Tuning a minibinder against the Finegoldia alkaline-shock protein

The starting design is an 82-residue helical minibinder that lays its first two helices against an alkaline-shock protein from Finegoldia, or possibly one domain of it. All structures and changes in binding here are computed, not measured.

Target: MNNKFNNGSVKISNDIISLIAAEACMEVEGVKAIMTPQSEKVNIQKGAQKSVIIEILDNAVNVRAHIEVDSEYNIKDVCYKVQKKIKENIGMMTGLVVINVDVVCEKISI

Starting binder: MDEKEIMEEVKRFLRIIEMLIDKENYDEEDIEEVIKIFIMTLKSLPKEDRKKTIKIFLSRMEASGKFEKFKKQFIKKLKEFQ

This is the structural model for those sequences.
């Protein structure tokens, strides 16, 4: 079921919000890939909506994203930057309030 | 908004559209949602920045071969906004 919520006169589906979040992950240096919760690598162009779990309650957005991080980067720093970027991009593009962003590093690539 | 910031906004939207177009089960309503979000972003800009942003966006869409199937829909909606 694609949940939609109202931002003024525009309704935005969970699928589109998950694409915004997925793109935000890939903006952060050190992120190699978006992953499923089962640590399967996802081609960002074909499966990003399935890799980012969006929960919407009363125009508030909760996000859970699973990523692969390059071993040459500090994982905690990358995850923090991903949280910040997701929050920023969803807020800027949709005007929705992001309550929480959980970023899970599923894999470290060498 | 300076030119660097405008370019980053345009690139962000094009990446999102590429992700959407490449998914197997997208439809025209999905494309319209992204276009509406882009228009919302344009409305938050001064009018002089809107025209520049639209021009850059359309130019980069035409330079890419990835958007041909839905290019008419994008152009129509953006021109109606102007």
């Amino acid at each position: 079921m694609n949940n939609k919520f109202n931002n003024g006169s525009v309704k935005i589906s969970n699928d589109i919000i998950s694409l915004i979040a997925a793109e935000a992950c890939m903006e952060v240096e050190g992120v190699k890939a978006i992953m499923t919760p089962q640590s399967e690598k996802v081609n960002i162009q074909k499966g990003a909506q399935k890799s980012v779990i969006i929960e919407i309650l009363d125009n508030a957005v909760n996000v859970r994203a699973h990523i692969e991080v390059d071993s040459e980067y500090n994982i905690k720093d990358v995850c923090y930057k991903v949280q910040k970027k997701i929050k920023e991009n969803i807020g800027m593009m949709t005007g929705l309030v992001v309550i929480n962003v959980d970023v899970v590093c599923e894999k470290i690539s060498i | 908004m300076d030119e660097k910031e405008i370019m980053e906004e345009v690139k962000r939207f094009l990446r999102i559209i590429e992700m959407l177009i490449d998914k197997e089960n997208y439809d025209e309503e999905d494309i319209e949602e992204v276009i509406k979000i882009f228009i919302m972003t344009l409305k938050s800009l001064p009018k002089e920045d809107r025209k520049k942003t639209i021009k850059i966006f359309l130019s980069r869409m035409e330079a890419s071969g990835k958007f041909e199937k839905f290019k008419k829909q994008f152009i129509k909606k953006l021109k109606e906004f102007q």

The binder's first helix covers the target's L19, I20 and M93 and forms salt bridges with its E23 and E27. The following loop reaches target D15 and Q45, and the second helix lies along target V10, I12, S13 and I16. Each variant is built on the best design so far.

The first variant is K23L+E29D. The binder's loop residue K23 pairs with target D15 and makes a backbone hydrogen bond to target Q45, while its E29 pairs with target K4. With these changes, predicted binding weakens. The leucine only grazes target L19 and the aspartate has no lasting contact. The lost salt bridges are the likely cost, and the starting design stays.

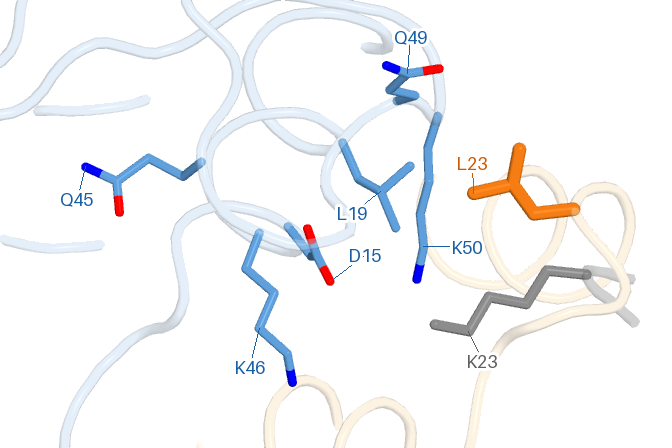
K23L, with the old side chain in gray, the new one in orange and target residues including D15, L19 and Q45 in blue. Only one of the repeated predictions is pictured each time, with dashes for its possible hydrogen bonds; the text goes by what most predictions agree on, which may be fewer bonds.

K23R+D30S changes the same lysine, plus an aspartate that brushes target I16. This variant is predicted to bind more strongly than the starting design. The arginine keeps the D15 salt bridge, hydrogen-bonds to the target's Q45 backbone and rests against that residue. The serine sits lightly by target D15 and I16. Arginine's broad charged tip may suit this spot, and removing an acid near D15 may ease repulsion. Both changes carry forward.

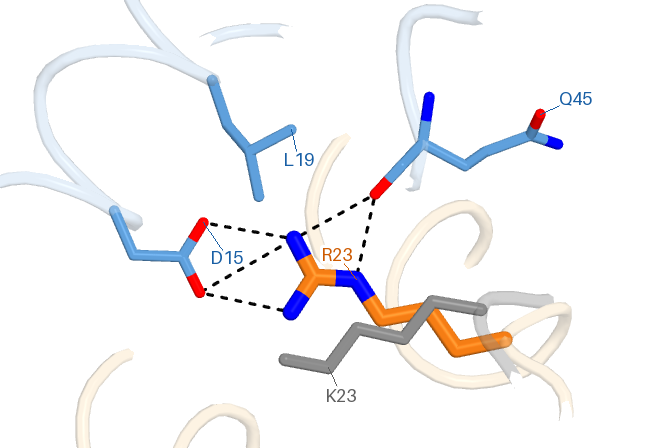
K23R by target D15, L19 and Q45, with the old binder laid onto the new pose.

E33M+K79R replaces a second-helix glutamate that hydrogen-bonds to target S13, including its backbone, and lies against target I12 and I16. Binder K79 has no regular contact. Modelled binding worsens sharply. The methionine touches target K11, I12, S13 and I16 but cannot keep those hydrogen bonds, which probably matters more than the arginine, still off the interface.

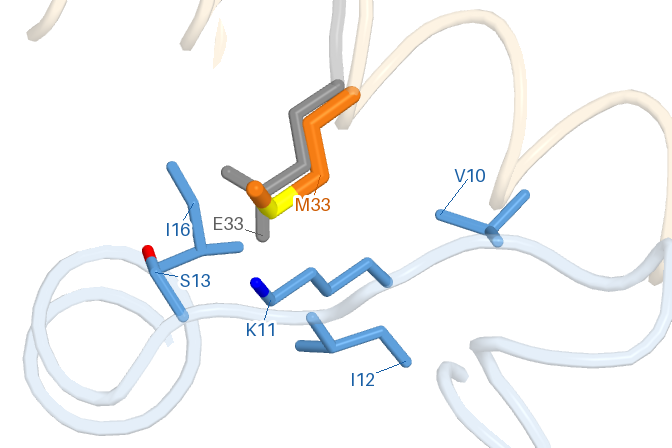
E33M among target K11, I12, S13 and I16.

F13V+I37Y alters the binder's hydrophobic contacts with target M93 and I12, respectively. Against the best design so far, its predicted binding is judged far worse. No reliable bound arrangement emerges, so contacts cannot explain it. Valine might leave a gap, or tyrosine might be too bulky.

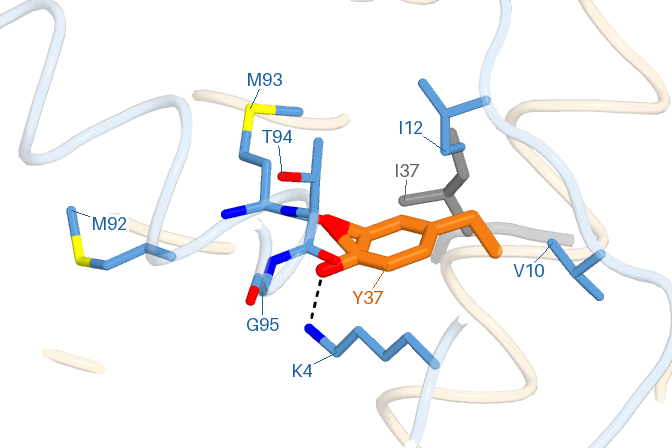
I37Y near target V10, I12, M93 and T94.

R23K+D27H swaps the arginine holding target D15 and Q45, and a binder loop aspartate close to the like-charged D15. In the model, this variant engages the target much less strongly than the best design so far. The lysine only skims target D15, Q45 and Q49, and the histidine makes no steady contact. Lysine did reach D15 in the starting design, so the altered loop as a whole may be responsible.

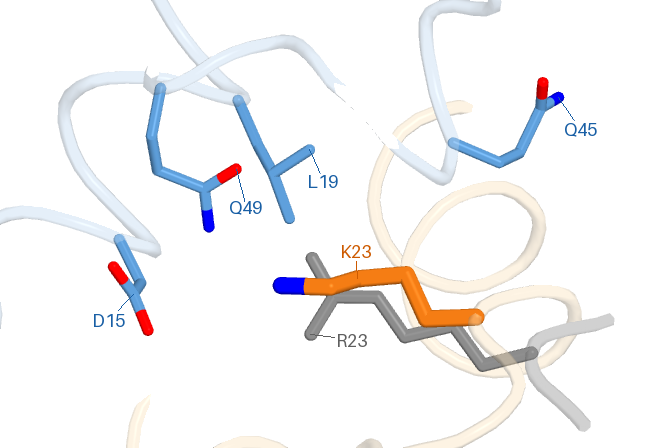
R23K beside target D15, Q45 and Q49.

Next is R12K+D22S+K43L. Binder R12 pairs with target E27, hydrogen-bonds to N89 and leans on M93, near the target's positive K85. Binder D22 grazes target Q45, and K43 has no steady partner. The computed result is a loss in binding. The new lysine keeps the salt bridge but shows no N89 hydrogen bond here, and contacts at the other positions are unchanged. That does little to identify the cause.

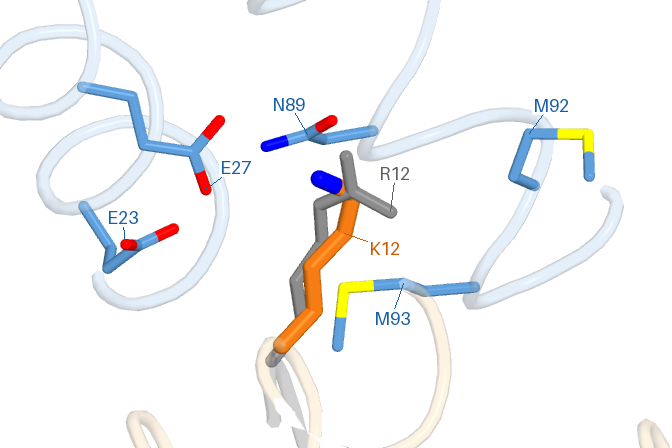
R12K with target E27, N89 and M93.

M19I+M40Q replaces two methionines, the first against target E23, I44 and Q45, the second against target V10. With this pair, predicted binding holds steady. The isoleucine keeps I44 and Q45, and the glutamine still meets V10, suggesting that neither site requires methionine. The pair is not kept.

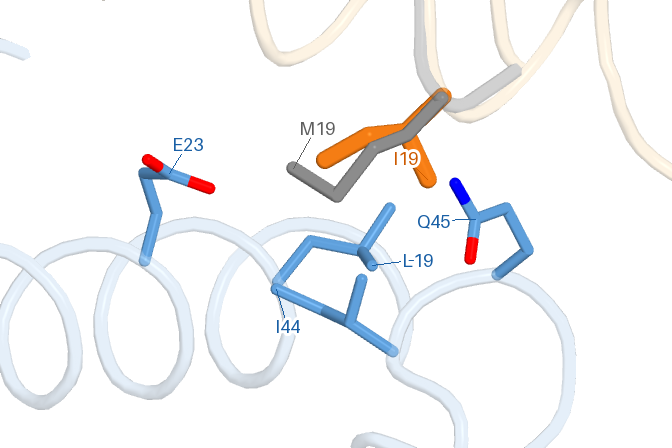
M19I among target L19, E23, I44 and Q45.

E33V+K43L changes the glutamate bonded to target S13 and the lysine with no steady partner. It seems from the prediction that this variant binds far less strongly than the best design so far. Its placement is too uncertain to read contacts from, though valine's side chain cannot hydrogen-bond to S13.

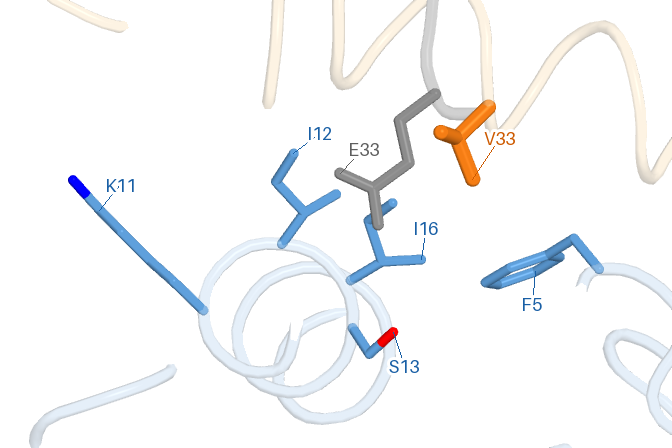
E33V near target I12, S13 and I16.

E9D+R15K shortens a glutamate at the edge of target M92 and M93, and swaps an arginine paired with target E23. Predicted binding holds. The aspartate stays marginal and the lysine preserves the salt bridge, so either positive residue appears to serve. Neither change is kept.

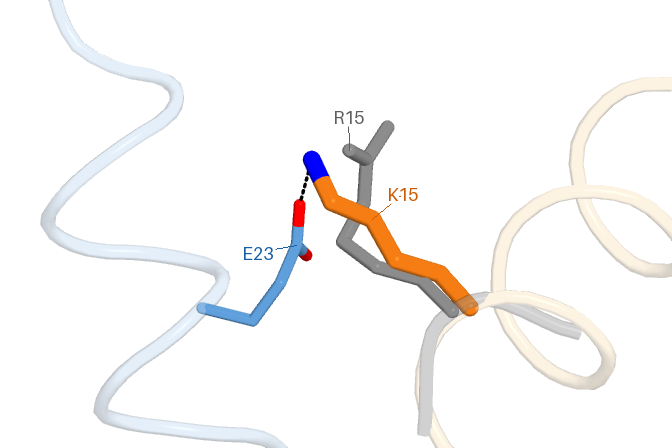
R15K facing target E23.

E9D+R23E shortens the same glutamate and reverses the charge of the arginine at target D15 and Q45. Its computed binding is judged worse than that of the best design so far. The aspartate loses contact, and the new glutamate merely brushes target L19, K46, A48 and Q49. Since E9D was tolerated alongside R15K, putting an acid by the acidic D15 is the likelier cause.

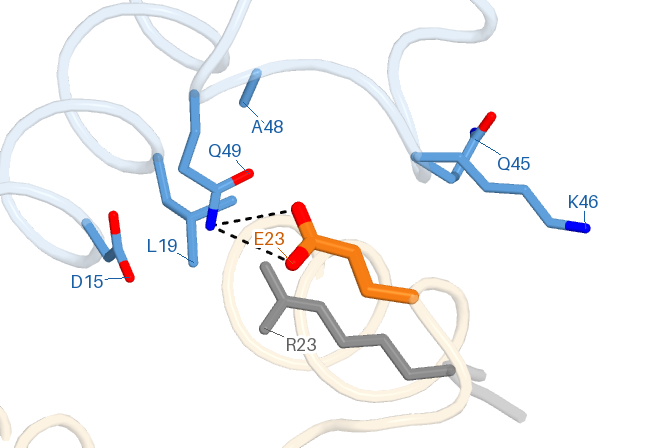
R23E with target D15, L19, Q45 and K46.

M19I+I37L+Q82M changes the methionine on target E23, I44 and Q45, the isoleucine on target I12, and a terminal glutamine off the interface. This variant is modelled as engaging the target more strongly than the best design so far. Binder I19 adds target L19 to its contacts, binder L37 reaches target T94 as well as I12, and the new methionine has no lasting contact. A closer hydrophobic fit is plausible, though no change is tested alone. All three carry forward.

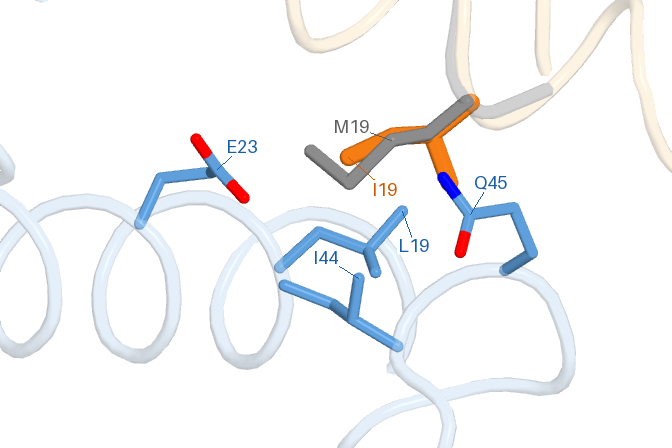
M19I against target L19, E23, I44 and Q45.

R12W+R15M+L37P replaces the arginines paired with target E27 and E23, and the leucine on target I12 and T94. The predicted result is a large loss in binding. The model finds no dependable placement. Removing both charges and putting proline into a helix could each do harm.

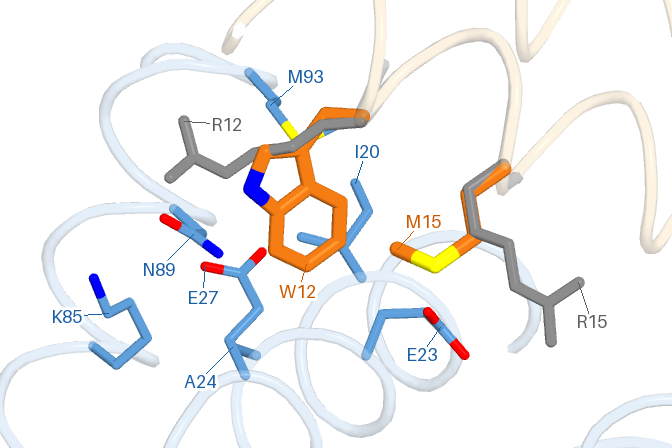
R12W and R15M near target E23, E27, N89 and M93, with the variant laid onto the earlier design's pose.

L20I+E33M changes a leucine resting on target I16 and L19, and the glutamate bonded to target S13. With these changes, modelled binding weakens. The isoleucine keeps only L19, while the methionine lies on target I12 and I16 without hydrogen bonds. Every variant replacing binder E33 loses ground, which suggests its polar tip matters, although each includes another change.

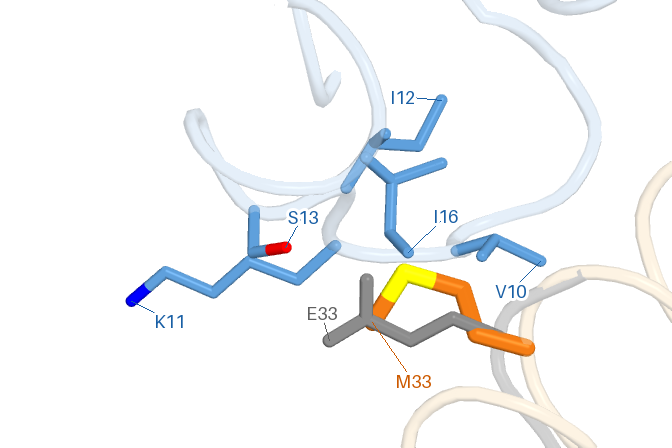
E33M beside target I12, S13 and I16.

R12K+R15K swaps both arginines that pair with target E27 and E23. It seems this variant binds about as strongly as the best design so far, by prediction. Binder K12 keeps the E27 bridge, hydrogen-bonds to target N89 and adds target M92. Binder K15 still touches E23, but without a salt bridge. Gains and losses may cancel, and the pair is not kept.

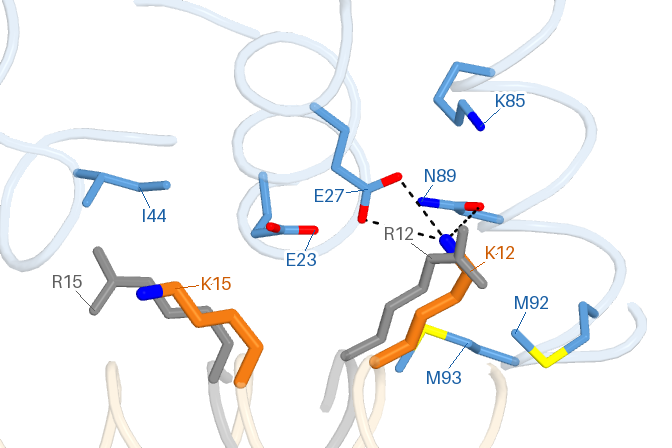
R12K and R15K with target E23, E27, N89 and M92.

E9M+R12K replaces the glutamate now resting on target M92 and the arginine paired with target E27. Predicted binding improves. The methionine lies against M92, and the lysine again combines the E27 bridge, the N89 hydrogen bond and contact with target M92 and M93. A nonpolar neighbor probably suits M92 better than an acid does, but keeping binder R15 may also let the lysine's contacts pay off. Both changes carry forward.

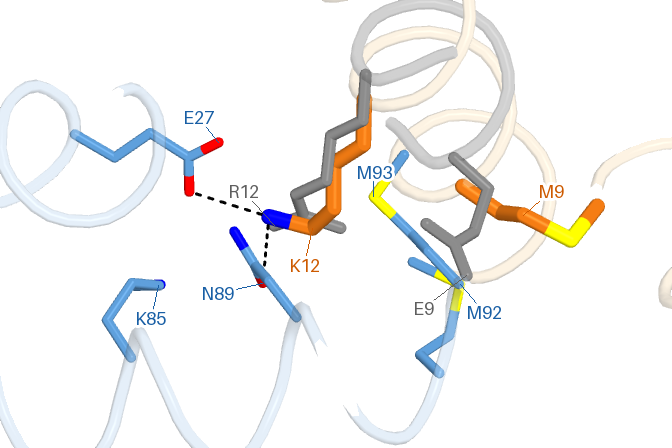
R12K and E9M by target E27, N89, M92 and M93.

F13R+R15Y+K43Y changes the phenylalanine on target M93, the arginine paired with target E23, and the lysine off the interface. Its modelled binding is judged far worse than that of the best design so far. The new arginine only grazes target M92 and M93. Binder Y15 touches target E23 and I44 but cannot form a salt bridge, and Y43 finds no partner. Placing charge by a hydrophobic patch while removing it from an acidic one probably explains the drop.

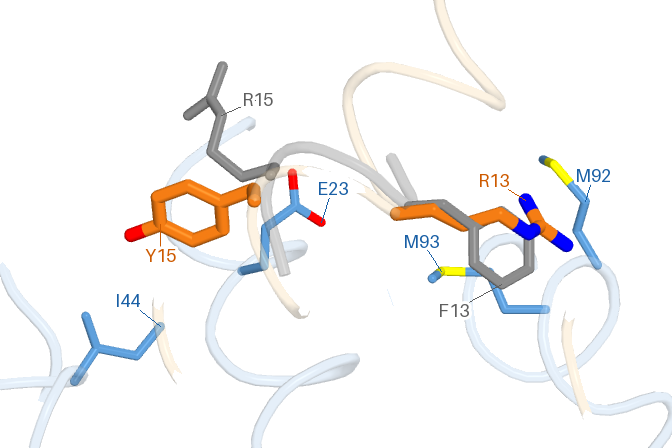
R15Y and F13R near target E23, I44, M92 and M93.

The best design overall is the start plus E9M+R12K+M19I+K23R+D30S+I37L+Q82M. It is predicted to bind far better than the start, with a confidently modelled interface.

Final binder: MDEKEIMEMVKKFLRIIEILIDRENYDEESIEEVIKLFIMTLKSLPKEDRKKTIKIFLSRMEASGKFEKFKKQFIKKLKEFM

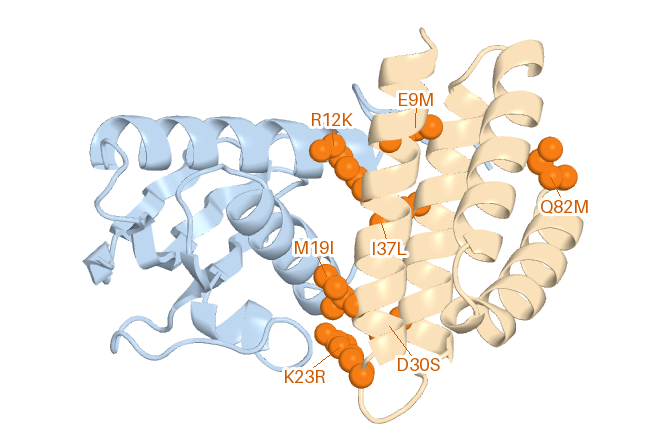
The whole final complex, with the target in pale blue, the binder in pale orange and side chains that differ from the start as orange spheres.

The predictions favor a binder that meets the target's acids with positive charge: lysine or arginine at 12 for E27 and at 15 for E23, and arginine at 23 for D15 and the Q45 backbone. They also favor glutamate at 33 to hydrogen-bond with target S13.

Around those polar anchors, the modelled interface is hydrophobic. Binder M9 and F13 cover target M92 and M93, binder I16, I19, L20 and V34 cover target I16, L19, I20 and I44, and binder L37 meets target I12 and T94. Since changes always came in groups, these preferences are inferences. The predictions argue against an acid or leucine at binder position 23, a nonpolar residue at 33, removing the charges at 12 and 15, a small or charged residue at 13, and tyrosine or proline at 37.